An arginine on a loop of the target, a bacterial GYD domain-containing protein, stands out in a binding site made largely of nonpolar helical residues. We follow a nanobody against this site through a series of mutants, comparing each with the template, meaning the best design so far. All structures and binding effects here are computed estimates, which only experiment could confirm.

The target sequence is: MAIYMFKGTYTQASIQAMVENPVDRTALISKACESFGGKLLNVFMAFGEDDVIVITELPDDVTAAAFSAQIAVAGTASRFSTTQLLSMGDWVEACKKAKAISSGYAAPS

The starting nanobody is: QLQLVESGGGLVQAGGSMRLSCAASRNIALFEVGWHRQAPGKQRELVAKILGGSTDYADSVKGRFTISRDNTKNTVYLQMNSLKVEDTAVYYCAAEQVLSGQAYWGQGTQVTVSS

In silico complex, binder last:
Amino acid sequence: MAIYMFKGTYTQASIQAMVENPVDRTALISKACESFGGKLLNVFMAFGEDDVIVITELPDDVTAAAFSAQIAVAGTASRFSTTQLLSMGDWVEACKKAKAISSGYAAPS
Amino acid sequence: QLQLVESGGGLVQAGGSMRLSCAASRNIALFEVGWHRQAPGKQRELVAKILGGSTDYADSVKGRFTISRDNTKNTVYLQMNSLKVEDTAVYYCAAEQVLSGQAYWGQGTQVTVSS
Repeated sequence: MAIYMFKGTYTQASIQAMVENPVDRTALISKACESFGGKLLNVFMAFGEDDVIVITELPDDVTAAAFSAQIAVAGTASRFSTTQLLSMGDWVEACKKAKAISSGYAAPS
Repeated sequence: QLQLVESGGGLVQAGGSMRLSCAASRNIALFEVGWHRQAPGKQRELVAKILGGSTDYADSVKGRFTISRDNTKNTVYLQMNSLKVEDTAVYYCAAEQVLSGQAYWGQGTQVTVSS
């Protein structure tokens, strides 16, 4: 399982639909993540470059790419991106690996 | 955008069975898809809906109708068993995008249950 952030900008039609029928879609988005074998961690609407931020756990990169492709073909977003995130625990493990490689390079002159 | 085409409707005797199909013009993995029906002089009502492995049914059809989908064909099915005259209606397929709520409707297919 890995953490993936999906960010995007809704089309005008998508925003119009949400304004016309205001509903908290968290449960529906959660069910969609579960159908990909994953889990919704959080979802937010944003003020800025993007409109929505969805944070998930998904089994692997191929599954995350499939989720991304389904967002793209749905036509709800005019722009979106997918970013793999690292937990703080994963970051610690990355630092340990970097340290191990660095300590292997010690050559006194 | 998304187009939905219903098929499989027609005339059937009470107690019989019928299977409706809803073919989508593109992938529906991020859509909650459902069947609605409208009998003459009545309001449109939800019959069944599906998202992922989760299904939900109106009380009037539980145990008689089954909704399912084939992701490889972008198709959702409604298997209708033990049909009653009261099931006579135009049946509509509807899909709602999970992220935005944008909805798409088919043109409907007539189901007539005769005694």

Numbering runs sequentially along each chain and follows no antibody scheme. The arginine is target R25, and it forms a salt bridge with E96 in the nanobody's CDR3. CDR1 lies against target F36 and the stretch from F67 to A74, while CDR2 meets target L28 and K31. Substitutions are always in the nanobody.

We begin with N27S and G101E. N27 hydrogen-bonds to target Q70 and rests against it, while G101 only grazes target A17 and R25. Predicted affinity for this mutant goes down. No reliable bound structure emerges, so we cannot tell whether shortening the asparagine or replacing the glycine is responsible. The starting design remains the template.

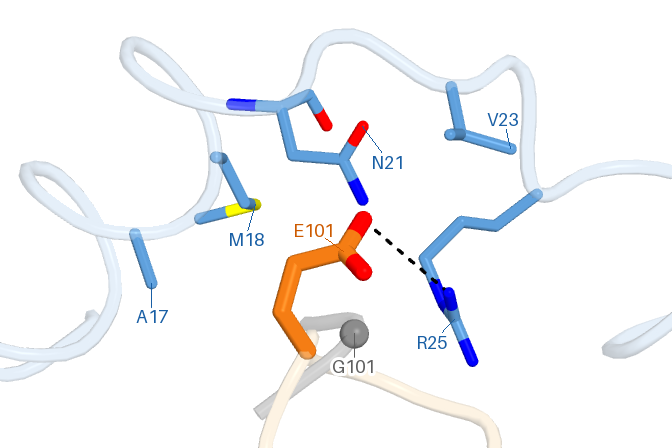
G101E near target A17, M18, N21 and R25, with the old residue in gray, the new in orange and the target's in blue. Dashes in these pictures mark polar contacts in a single prediction; the text counts only contacts that most of the models share.

Now take L51V with Q97Y. L51 in CDR2 lies against target L28 and K31, and Q97 in CDR3 against target A74 and T76. When these enter the template, predicted binding is essentially unchanged. The shorter valine keeps only target K31, and tyrosine has the same partners as glutamine, so its ring appears to add little. Neither is kept.

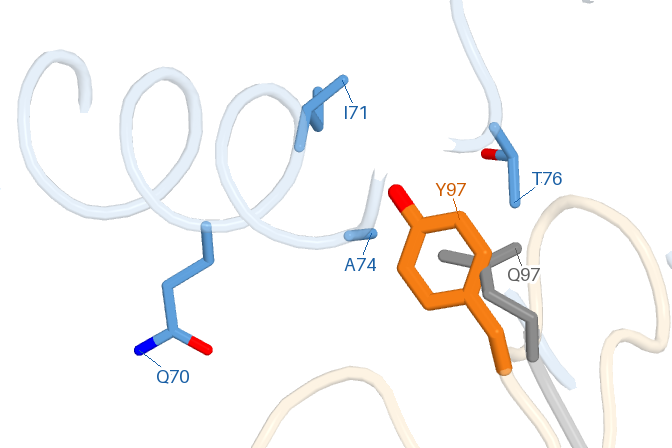
Q97Y with target Q70, I71, A74 and T76.

L99M and Q102S both alter CDR3. L99 contacts target Y10, I29 and I71 and makes a backbone hydrogen bond to that tyrosine; Q102 brushes target A13, S14 and A17. The pair leaves modelled binding about where it is. Methionine trades target I71 for V52 and loses the hydrogen bond, perhaps a roughly even exchange, while serine stays marginal. The template stands.

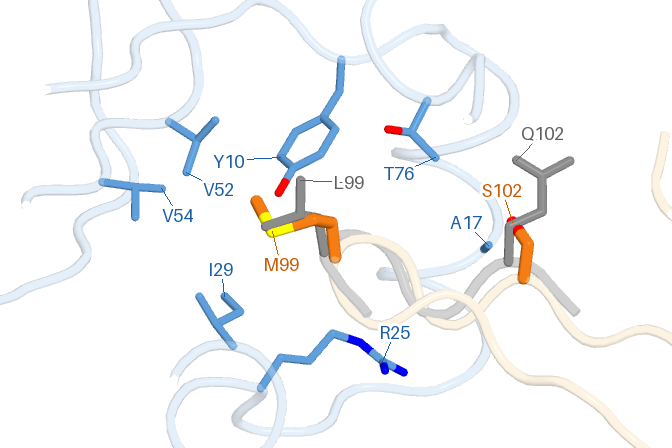
L99M and Q102S with target Y10, A17, I29 and V52.

A29L and L30F enlarge neighbors in CDR1. A29 sits against target F36 and Q70, and L30 against target F67, Q70 and I71. Predicted affinity falls steeply, and the mutant is dropped. The nanobody can no longer be placed with confidence. Crowding of an already close fit is plausible, although either residue could cause it.

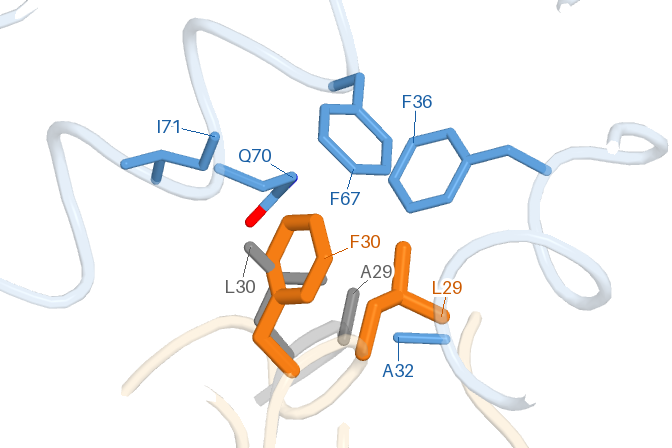
A29L and L30F among target F36, F67, Q70 and I71.

Next come E32L and G101D. Nanobody E32 lightly touches target L28, as G101 does target A17 and R25. With both introduced, computed binding is greatly weakened, and neither is retained. There is no dependable structure to explain this. An acid at position 101 has again accompanied a loss, but removing the glutamate may matter too.

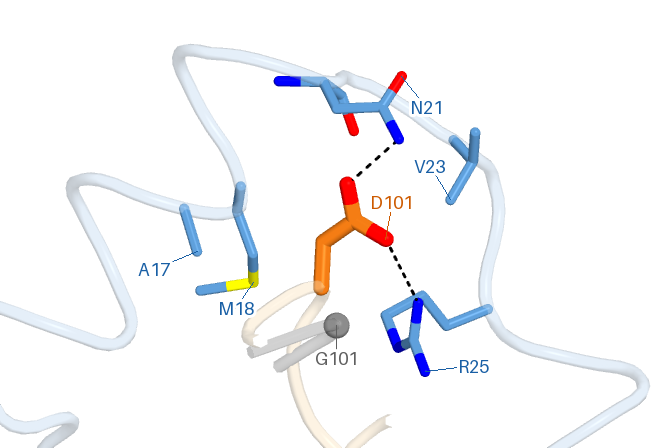
G101D beside target A17, M18, N21 and R25.

Consider G101E with a different partner, A29T. The alanine contacts target F36 and Q70, and the glycine skims target A17 and R25. The predicted effect is to weaken binding severely, so the template stays. The binding mode is uncertain. Since the loss exceeds that of the earlier G101E mutant, threonine at 29 may be harder to accommodate than serine at 27.

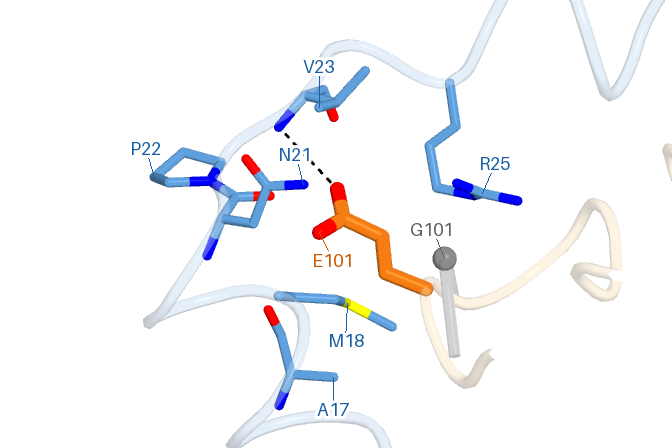
G101E with target A17, N21, P22, V23 and R25.

G52N and E96Q replace a glycine at the edge of target S35 and the glutamate paired with target R25. Predicted affinity drops sharply, and the mutant is set aside with no trustworthy pose. Glutamine has nearly the shape of glutamate but cannot form a salt bridge, which makes the lost charge a likely cause. G52N may also contribute.

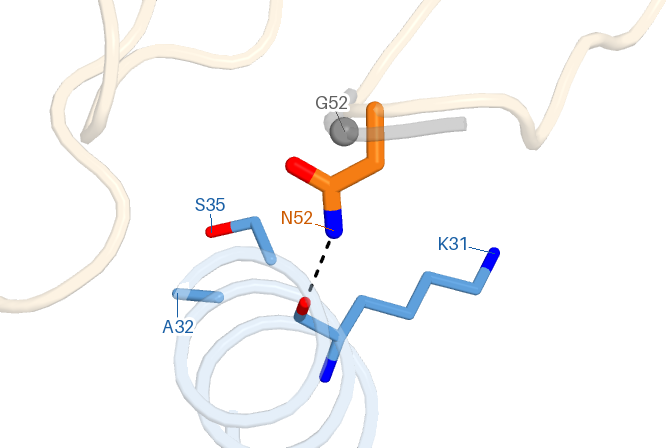
G52N near target K31, A32 and S35.

Turn to F31Y with Q97E. F31 rests on target A74, and Q97 on target A74 and T76. When the template takes these substitutions, predicted binding improves, and this mutant becomes the new template. Y31 only grazes target A74, E97 keeps target T76, and nanobody Q102 settles against target S14. The substituted residues touch less than before, so their contacts do not explain the gain.

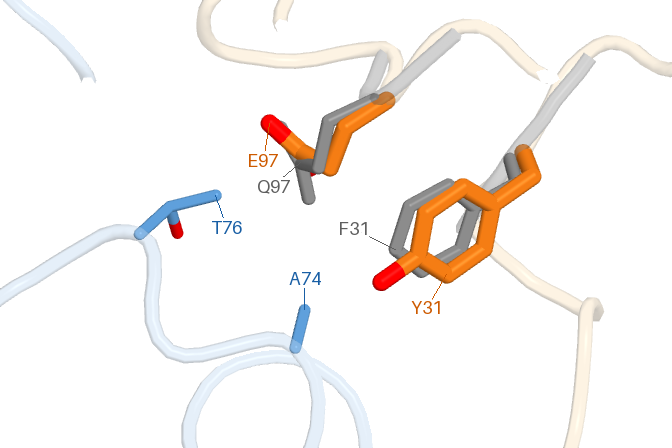
F31Y and Q97E with target A74 and T76.

E32Y and L51E act on the same target helix, where nanobody E32 brushes target L28 and L51 covers target L28 and K31. Together they are expected to weaken binding greatly, and both are discarded. No convincing complex results. Although glutamate could in principle pair with the lysine, a charge against leucine may be costly, as may the bulky tyrosine.

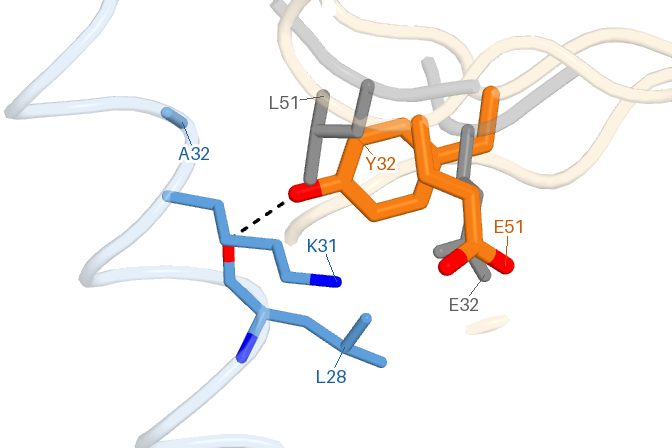
E32Y and L51E with target L28, K31 and A32.

We return to CDR3 with L99F and Q102L. In the current template, L99 contacts target I29 and I71, with its backbone bonded to target Y10. Q102 lies on target A13 and S14, hydrogen-bonding to the serine. Predicted affinity goes up, and both substitutions are carried forward.

F99 now reaches target Y10, I29, V54, F67 and I71, while L102 spreads over target A13, S14 and A17. The hydrogen bonds are gone, which suggests that filling a hydrophobic pocket and covering small helical residues more than repays them. We cannot apportion the gain between the two substitutions.

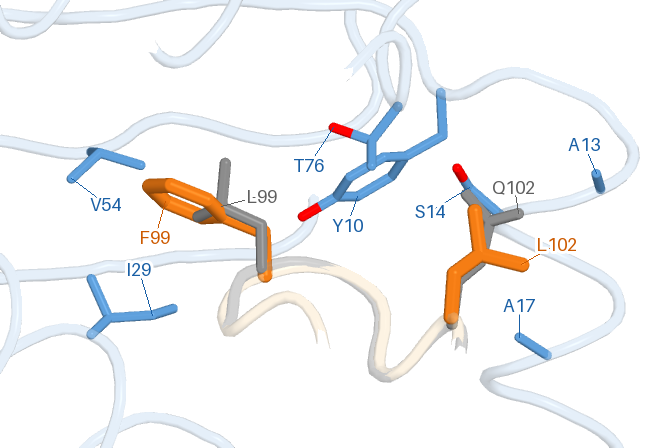
L99F and Q102L with target Y10, A13, S14, A17, I29 and V54.

E97R and G101P replace a glutamate resting on target T76 and the glycine near target A17 and R25. Once they are introduced, modelled binding is far weaker, and the template is unchanged. With no credible pose, we can only suggest causes: the charge at 97 is reversed, and proline restricts a backbone that glycine leaves free.

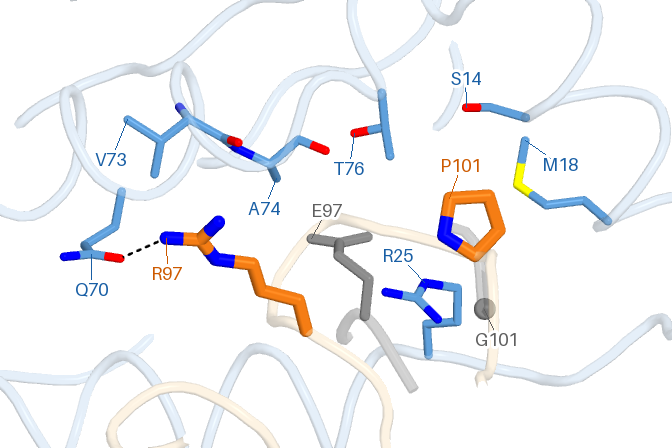
E97R and G101P with target S14, M18, R25, A74 and T76.

Next are Y31I and L51Q. Y31 makes slight contact with target A74, and L51 leans on target L28 and K31. Their computed effect is to weaken binding, so neither is adopted. I31 has no stable partner, whereas Q51 keeps leucine's contacts and hydrogen-bonds to the backbone of target L28. Taking an amide out of water, or losing the aromatic ring at 31, may cost more than that bond returns.

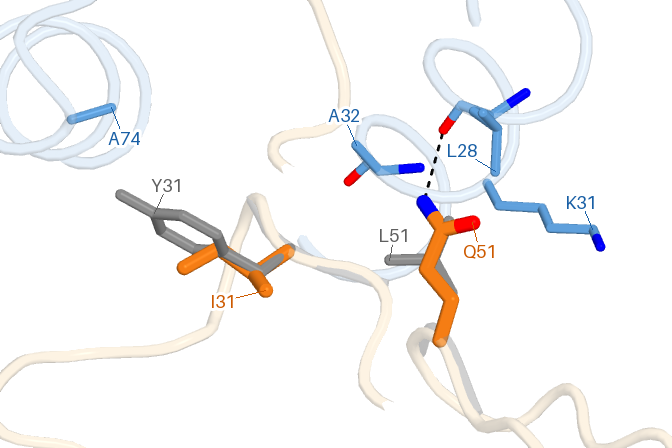
Y31I and L51Q with target L28, K31, A32 and A74.

E97D shortens the acid on target T76, while F99L removes the ring from among target Y10, I29, V54, F67 and I71. Predicted affinity decreases, and we keep the template. D97 still meets target T76. Leucine recovers the backbone hydrogen bond but reaches neither target V54 nor F67, which supports the inference that filling the pocket matters more.

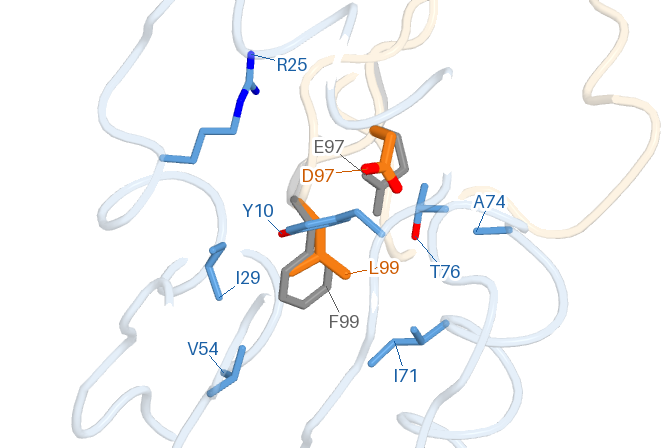
E97D and F99L with target Y10, I29, V54, I71 and T76.

L30W and F99W place tryptophan at two hydrophobic positions. L30 contacts target F67, Q70 and I71, and F99 occupies the adjoining pocket. With these in the template, predicted binding is much weakened, and the pair is rejected. W30 adds target A32 and F36, but nanobody A29 loses that phenylalanine, W99 loses target F67, and L102 loses target A13. The large rings probably displace their neighbors.

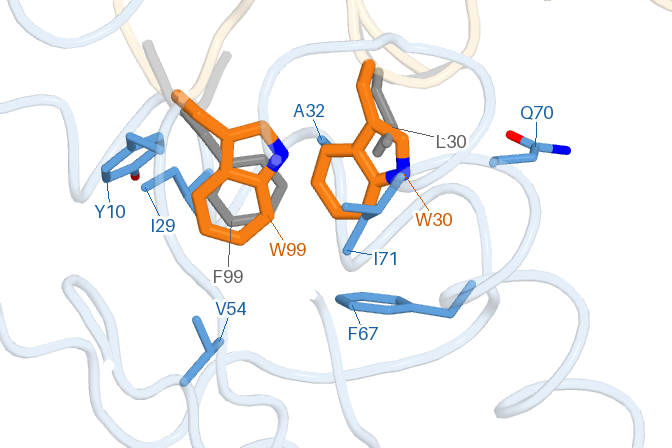
L30W and F99W among target Y10, I29, A32, F67 and I71.

Now pair L30M with S54Y. L30 lies on target F67, Q70 and I71, and S54 hydrogen-bonds to target K31. This leaves expected binding much as it is, and the template stays. Methionine exchanges target I71 for F36, while tyrosine rests on target K31 and hydrogen-bonds to target E34 instead. Elsewhere Y31 gains target A74 and F99 loses target F67. The trades seem to cancel.

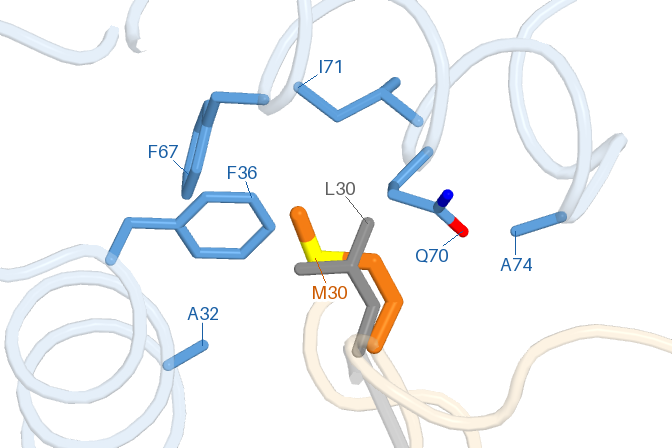
L30M with target F36, F67, Q70 and I71.

V98L enlarges a residue on target L28, and L102A trims one covering target A13, S14 and A17. Predicted affinity goes far down, so neither is kept. L98 adds target I29 and A32, but A102 retains only a faint contact with target A17. Uncovering that helix is a likely cost, though the larger residue at 98 may also shift the loop.

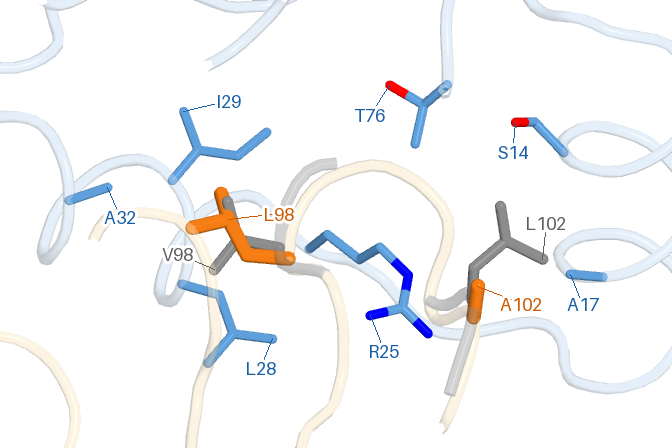
V98L and L102A with target S14, A17, L28, I29 and A32.

R26F and G101W put aromatic rings in place of an arginine lying on target V73 and the glycine skimming target A17 and R25. On their introduction, computed binding weakens greatly, and the template stands. F26 finds no lasting contact. W101 meets target N21, V23 and R25, but L102 leaves target A17. Either the lost CDR1 contact or a rearranged CDR3 could be responsible.

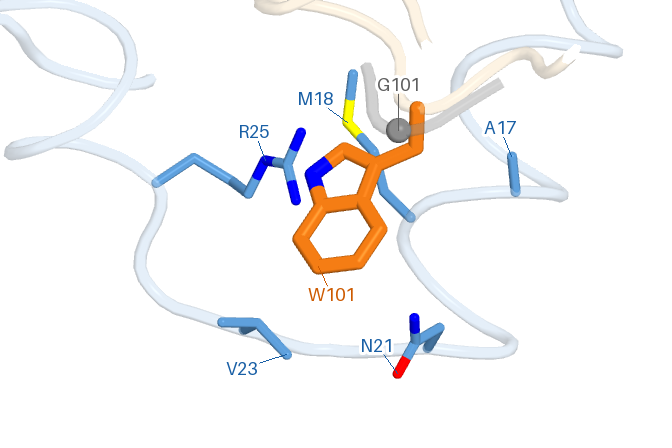
G101W with target A17, M18, N21, V23 and R25.

E32W and S100Y enlarge a residue that brushes target L28 and another that sits against target S14 and T76. The predicted result is much weaker binding. W32 contacts target L28 and K31, and Y100 adds target Y10, M18 and V52. Yet S54 loses its hydrogen bond to target K31, F99 leaves target Y10, and L102 leaves target S14. The rings appear to compete with neighbors for surface already in use.

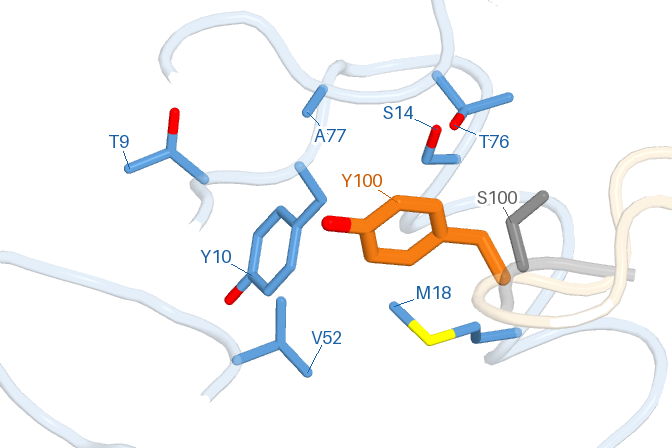
S100Y with target Y10, S14, M18, V52 and T76.

The best design overall therefore carries F31Y, Q97E, L99F and Q102L. It is predicted to bind far better than the starting nanobody, and its interface is modelled with confidence.

Its sequence is: QLQLVESGGGLVQAGGSMRLSCAASRNIALYEVGWHRQAPGKQRELVAKILGGSTDYADSVKGRFTISRDNTKNTVYLQMNSLKVEDTAVYYCAAEEVFSGLAYWGQGTQVTVSS

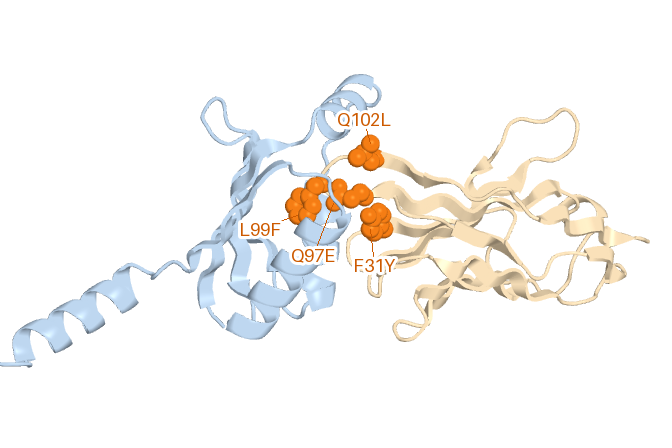
The final complex, with the target in pale blue, the nanobody in pale orange and the side chains that differ from the start as orange spheres.

What does this target want from a binder? Because substitutions come in pairs, each preference is an inference. The predictions favor a hydrophobic core supplied mainly by CDR3: phenylalanine at 99 in the pocket of target Y10, I29, V54, F67 and I71, leucine at 102 across target A13, S14 and A17, and valine at 98 on target L28. Modest nonpolar side chains complete it, with alanine at 29 and leucine at 30 and 51, although methionine at 30 and valine at 51 appear tolerated.

Around this core, the predictions favor glutamate at 96 for target R25, asparagine at 27 for target Q70, arginine at 26 on target V73, and glutamate at 97 on target T76 together with tyrosine at 31. They also favor keeping nanobody S100 small and leaving E32 and G101 alone, since every mutant that replaces either of those two fares worse despite their slight contacts. The changes to avoid are neutralizing the salt bridge, making position 51 polar, and adding bulk that wins new contacts by displacing existing ones.